Scientist: The target is 4a-hydroxytetrahydrobiopterin dehydratase from Methanomicrobiales: MELASMTCTPNIEGISPLTRKEVFDLRHEVAGWSLADGRLTRRFALKSFQECLDFIGEIAGLAAQQGHFPDIAITEQRYVEIAWYSYACGGLTLNDFIMAAKINSRAFTRSGMQI

The starting binder is a nanobody, numbered sequentially along its chain: QVQLQESGGGLVQAGGSLTLSCAVSGLTFSTRAMGWFRQAPGKEREFVAAISAKGSTTYYTDSVKGRFTISRDNAKNTVFLQMNSLKPEDTAVYYCAARKDDSLVFPWRPSSYAYWGQGTQVTVSS

Predicted complex (target, then binder):
């Protein structure tokens, strides 16, 4: 997937957020992600709390490599909720969609065992 | 009439460097986002890099991150691709492309670009 192969751009504080139309058009590139409260969100079901931690560790590694970080929560002991948002510019940017696509395209060992 | 003319391609050994240039005429260059694509034999044309009209925002494909730099000179209507630490897998015909405006939505899709150059061959030997 070409979007998943893109590198996040650094220094986004001067970038305008994507418009509503642009966000709507881009959502088709990231299957399984939803738009909620201006965030690009997805909930992942894992087999255990430990698998949630392992999955988050893999996401943290990817985020560090790309320099773009999500909001993350573990809920109900076995769900990881991920939300992408570009706080530096107050909206969604292509970086948020790049990260969602990278998560979709990667064979995360533990996430592939659930759904 | 719109013309995009790439230059600077050639044969180089692995680890070497090349600078590609793309001279643009027949359109208002300074208001348009630009991109570089490449096509290896038997493969689809793939995205390499894109740059906003003002040059302030860039995107790259992961395989060239840290090795390639896209830039532009709006006074000379020229977009550049500096290619360092070249690898044999960088061998391809490189194309520059222009968008209709300064938008960088779907920068990886060839269909989001309105005008294309004829391409310049880059060959990286081991």
């Amino acid at each position: 997937m070409e979007l998943a192969s893109m590198t996040c751009t650094p220094n986004i504080e001067g970038i305008s957020p994507l418009t509503r139309k642009e966000v709507f058009d881009l959502r088709h590139e990231v299957a399984g992600w939803s738009l909620a409260d201006g965030r690009l969100t997805r909930r992942f079901a894992l087999k255990s709390f430990q698998e949630c931690l392992d999955f988050i560790g893999e996401i943290a590694g990817l985020a560090a490599q790309q320099g773009h970080f999500p909001d993350i929560a573990i809920t109900e002991q076995r769900y990881v909720e991920i939300a992408w948002y570009s706080y530096a510019c107050g909206g969604l940017t292509l970086n948020d969609f790049i990260m969602a696509a990278k998560i979709n395209s990667r064979a995360f060992t533990r996430s592939g065992m659930q759904i | 009439q719109v013309q995009l003319q790439e230059s600077g391609g050639g044969l180089v050994q692995a680890g070497g460097s090349l600078t590609l240039s793309c001279a643009v005429s027949g359109l208002t260059f300074s208001t348009r986002a630009m991109g570089w694509f490449r096509q290896a034999p038997g493969k689809e044309r793939e995205f390499v890099a894109a740059i906003s009209a003002k040059g302030s925002t860039t995107y790259y494909t992961d395989s060239v991150k840290g090795r390639f730099t896209i830039s532009r000179d709006n006074a000379k209507n020229t977009v550049f691709l500096q290619m360092n630490s070249l690898k044999p897998e960088d061998t391809a015909v490189y194309y520059c492309a222009a968008r209709k405006d300064d938008s960088l939505v779907f920068p990886w899709r060839p269909s989001s670009y309105a005008y294309w150059g004829q391409g310049t061959q880059v060959t990286v030997s081991s």

Where does it sit?

Colleague: Across the target's N-terminal loop, around M6, and helices carrying E22, L26, E29 and L94. All structures and binding changes here are computed, not measured.

Scientist: The binder's T58, in CDR2, makes a backbone hydrogen bond to target T9, and F106, in CDR3, lies against D25, L26 and E29. Does T58D+F106D leave binding intact?

Colleague: No, predicted binding drops sharply, with no reliable pose. Aspartate at 106 would face two acidic residues, a plausible repulsion, though T58D may contribute.

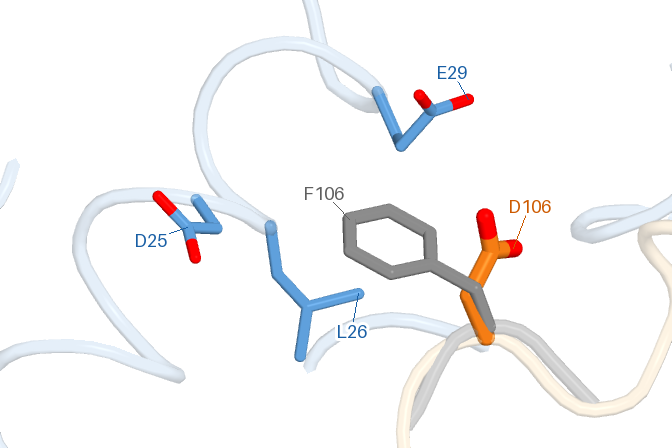
F106D overlaid on the parent's pose near D25, L26 and E29, with the old side chain gray, the new orange and target residues blue. These views use one predicted model apiece and draw its polar contacts as dashes; a bond that most other predictions lack is treated as absent in the text.

Scientist: Y59, in CDR2, touches target M6, T9, L94 and I98. Is Y59L predicted to give tighter binding, and so worth synthesizing?

Colleague: No, it is predicted to bind far worse, and its placement is uncertain. Leucine presumably cannot span that patch as the ring does.

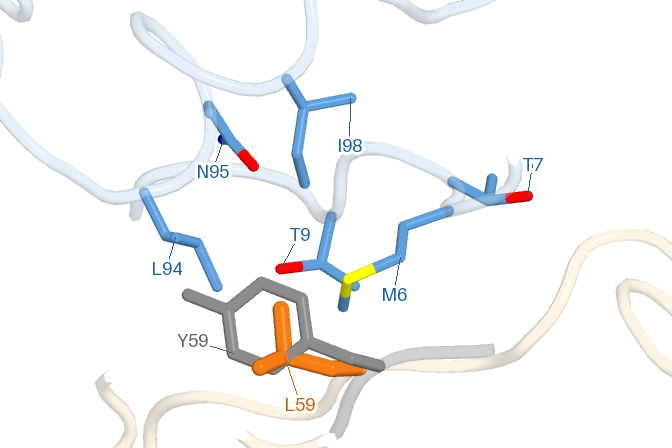
Y59L beside target M6, T9, L94 and I98.

Scientist: W108, in CDR3, contacts target E2, L3, M6 and E29. If W108M were the only difference, would binding remain the same?

Colleague: No, it is predicted to increase, so this becomes the parent sequence. Methionine keeps E2, L3 and M6 but leaves E29. A smaller hydrophobic side chain may fit more comfortably.

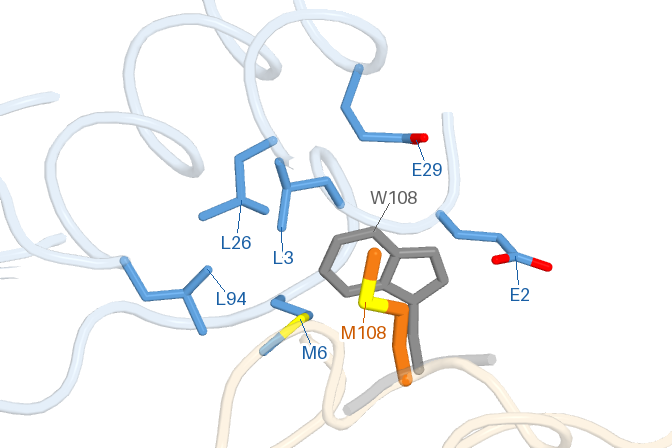
W108M among target E2, L3, M6 and E29.

Scientist: In CDR3, S103 grazes target E22, while V105 rests on E22 and L26. Would S103G+V105T be a stronger or weaker candidate?

Colleague: Weaker, it seems, with no dependable pose modelled. Threonine puts a hydroxyl near hydrophobic L26, and glycine may loosen the loop; either could be responsible.

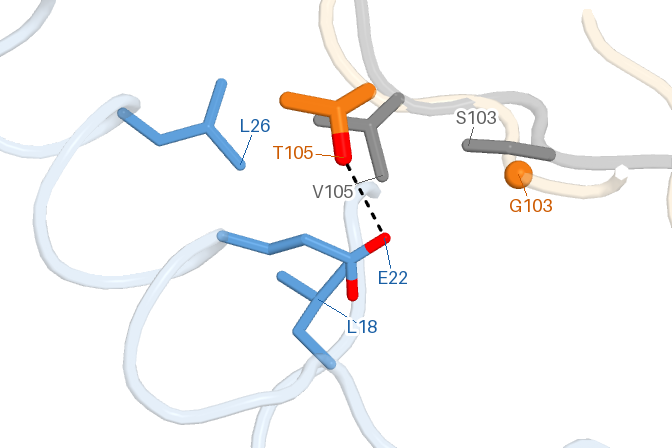
S103G+V105T near target E22 and L26.

Scientist: T57, in CDR2, touches target I15, and F106 covers D25, L26 and E29. Is T57G+F106I harmful or helpful?

Colleague: Very harmful, by prediction, leaving the pose unresolved. Glycine has no side chain to offer I15, and isoleucine lacks the ring's broad face. Both losses could matter.

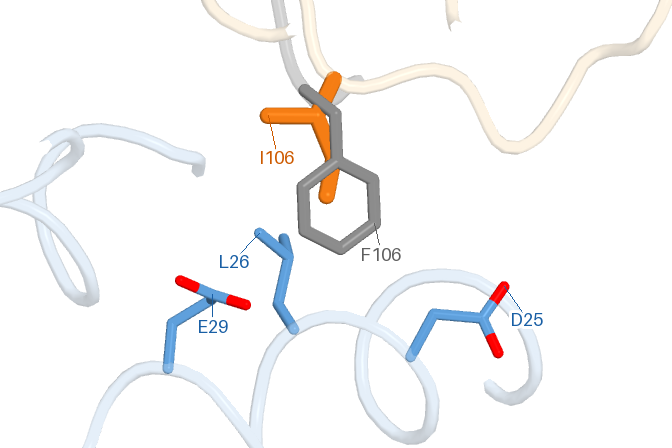
F106I overlaid on the parent's pose by target D25, L26 and E29.

Scientist: G55, also in CDR2, has no consistent contact, unlike T57 on I15. Does G55E+T57I leave binding intact?

Colleague: Yes, and predicted binding improves, so both carry forward. E55 makes no lasting contact, while I57 stays on I15. Pairing two hydrophobic side chains may help, but neither substitution is tested alone.

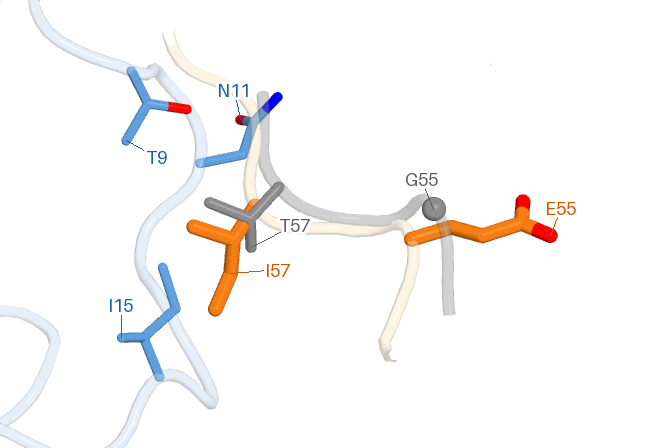
G55E+T57I near target T9, N11 and I15.

Scientist: R32, in CDR1, has no stable contact, and M108 meets target E2, L3 and M6. Is R32H+M108W worth making?

Colleague: No, it is predicted to bind worse. H32 makes no regular contact either, and tryptophan regains E29 without benefit. That fits the earlier preference for methionine, although R32H could contribute.

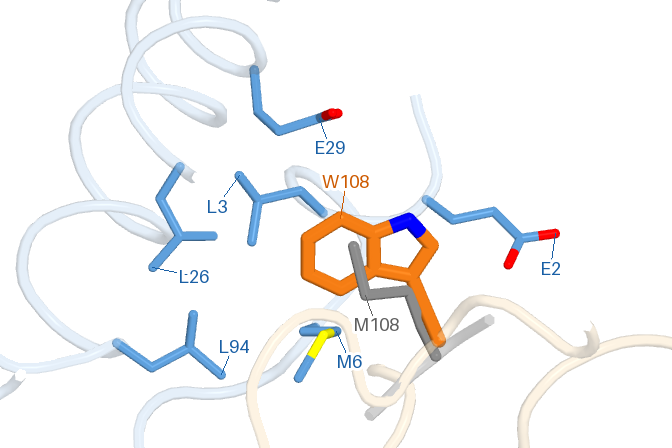
M108W beside target E2, L3, M6 and E29.

Scientist: P107, in CDR3, sits against target M6 and L94. With P107F alone, would binding stay the same?

Colleague: No, it is expected to fall steeply, and no convincing pose emerges. In this sequence, the loop may not accommodate a large ring in place of rigid proline.

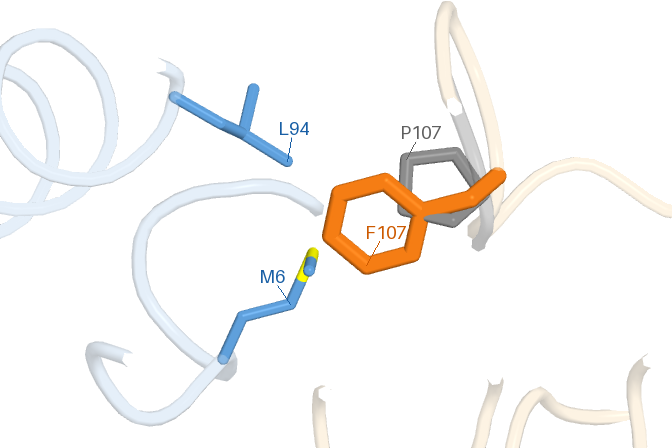
P107F overlaid on the parent's pose near target M6 and L94.

Scientist: Nearby R109 forms a salt bridge with target E29. Is P107F+R109K, changing both that and the proline on M6 and L94, stronger or weaker?

Colleague: Stronger, the prediction suggests, and it becomes the parent sequence. F107 reaches L3 as well as M6 and L94, and K109 keeps the bridge. The binder's T61 and D62 now touch M6 while Y59 leaves it, and E55 hydrogen-bonds to the S16 backbone. Lysine is the only difference from the previous mutant, so perhaps its smaller tip lets the ring settle. Its effect alone is unknown.

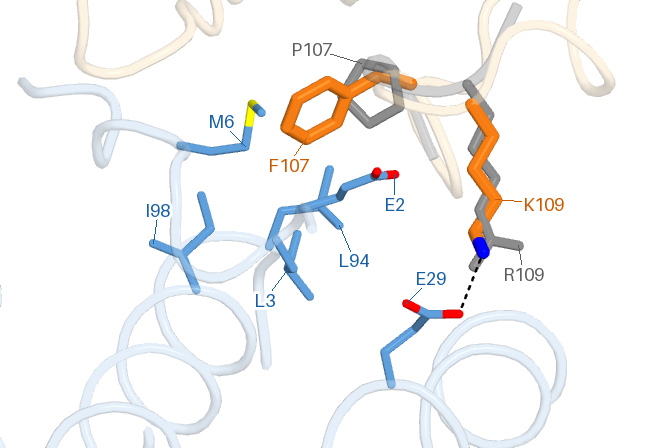
P107F+R109K among target L3, M6, E29 and L94.

Scientist: Y59 now contacts T9, L94 and I98, and F106 still covers D25, L26 and E29. Does Y59N+F106I harm or help?

Colleague: It apparently does great harm, with no trustworthy pose predicted. Two aromatic rings go at once, and small, polar asparagine seems poorly suited to L94 and I98.

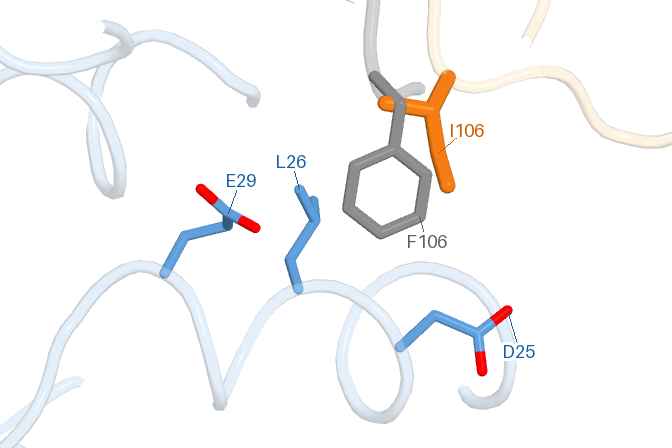
F106I overlaid on the parent's pose beside target D25, L26 and E29.

Scientist: V105 touches target E22 and L26, and M108 now meets M1, L3 and M6. Does binding survive V105I+M108F?

Colleague: Yes, it is predicted to improve, and both join the parent sequence. I105 keeps the same partners, while F108 contacts L3, M6 and E29. Slightly more hydrophobic bulk may fill both spots better, though the credit cannot be divided.

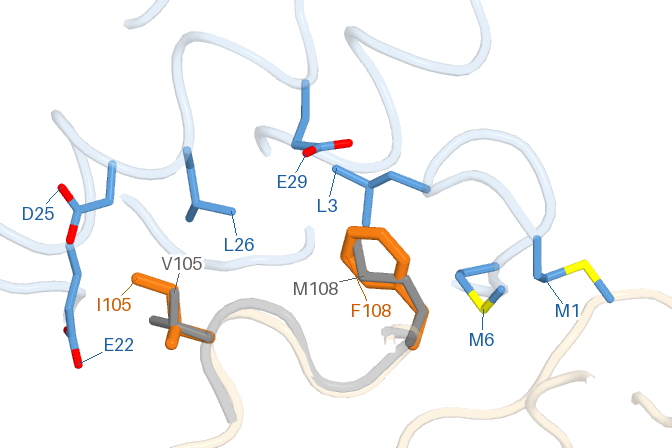
V105I+M108F near target L3, M6, E22, L26 and E29.

Scientist: S103 now hydrogen-bonds to target E22, and F108 lies on L3, M6 and E29. Is S103R+F108K worth synthesizing?

Colleague: No, it is expected to bind much worse, and its position is unclear. Positive charges might seem suited to these glutamates, but lysine would also face hydrophobic L3 and M6, and arginine may be too long to replace serine.

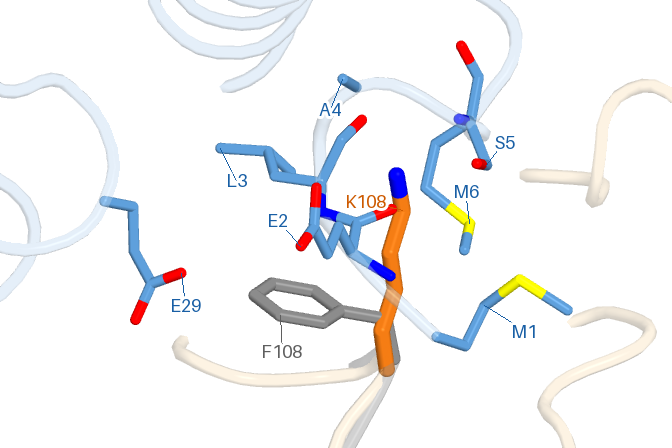
F108K overlaid on the parent's pose near target L3, M6 and E29.

Scientist: I105 rests on target E22 and L26. If I105F were the only change, would binding hold steady?

Colleague: No, the prediction is a large decrease. The ring adds D25 to those contacts, but the S103–E22 hydrogen bond disappears, T61 loses M6 and F107 loses L3. Its bulk probably nudges the binder out of place.

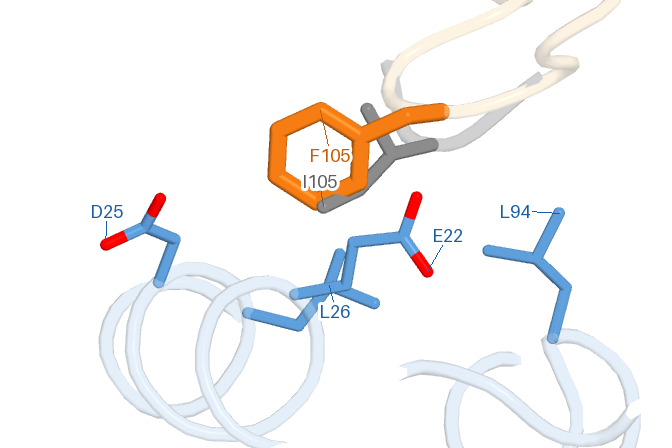
I105F beside target E22, D25 and L26.

Scientist: F106 covers D25, L26 and E29, and F108 covers L3, M6 and E29. Would F106L+F108V be stronger or weaker?

Colleague: Much weaker, it seems, with no credible pose modelled. Both stay hydrophobic, so lost reach or shape is the likely cause, at either position or both.

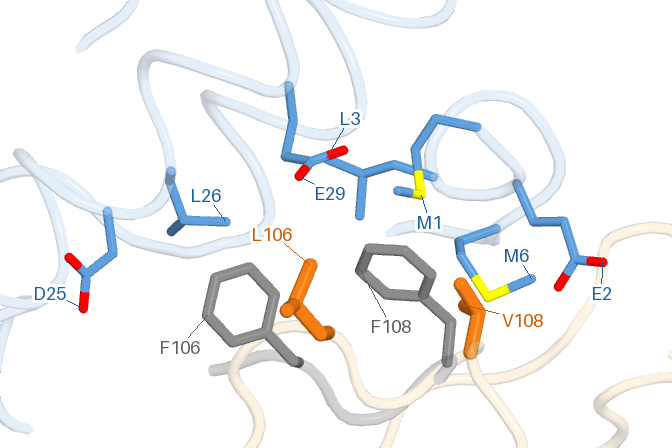
F106L+F108V near target L3, M6, D25, L26 and E29.

Scientist: F107 contacts L3, M6 and L94, beside F108 on L3, M6 and E29. Is F107P+F108W harmful or helpful?

Colleague: Strongly harmful, according to the prediction. Proline loses L3, while tryptophan adds E2. Y59 regains M6, but T61 and D62 lose it. Restoring these starting residues appears to undo the rearranged fit around M6.

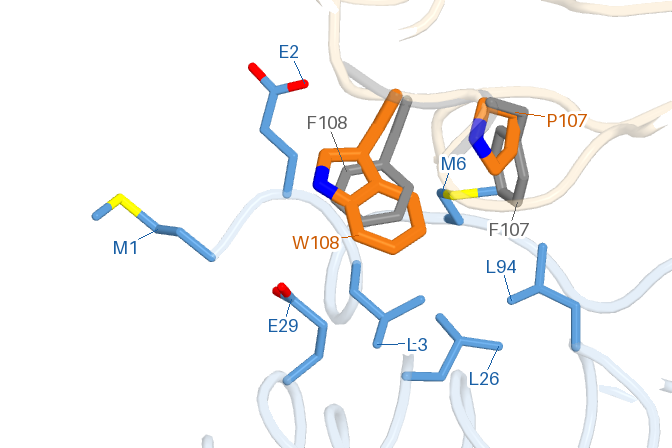
F107P+F108W among target E2, L3, M6, E29 and L94.

Scientist: Which design is best overall?

Colleague: The one carrying G55E+T57I+V105I+P107F+W108F+R109K, predicted to bind far better than the start, with a confidently modelled interface: QVQLQESGGGLVQAGGSLTLSCAVSGLTFSTRAMGWFRQAPGKEREFVAAISAKESITYYTDSVKGRFTISRDNAKNTVFLQMNSLKPEDTAVYYCAARKDDSLIFFFKPSSYAYWGQGTQVTVSS

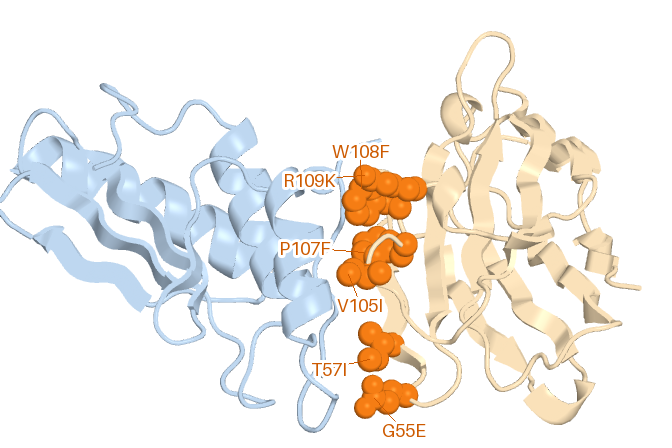
The final complex, with the target pale blue, the binder pale orange and side chains differing from the start as orange spheres.

Scientist: So what does this target want from a binder?

Colleague: The predictions favor hydrophobic CDR3 side chains of the right size: isoleucine at 105 against target L26, and phenylalanines at 106 to 108 covering L26, L3, M6 and L94. F107 is favored together with K109, which pairs with E29. In CDR2, they favor Y59 against L94 and I98, and probably isoleucine at 57 against I15. Polar anchors complete the interface: binder T58, Y60 and D62 hydrogen-bond along target S5 to T9, D62 pairs with K102, and S103 bonds to E22.

They disfavor leucine at 59, phenylalanine at 105, tryptophan at 108, and F107 alongside R109. Replacing F106, or putting lysine or valine at 108, also looks risky, though that evidence comes only from paired substitutions.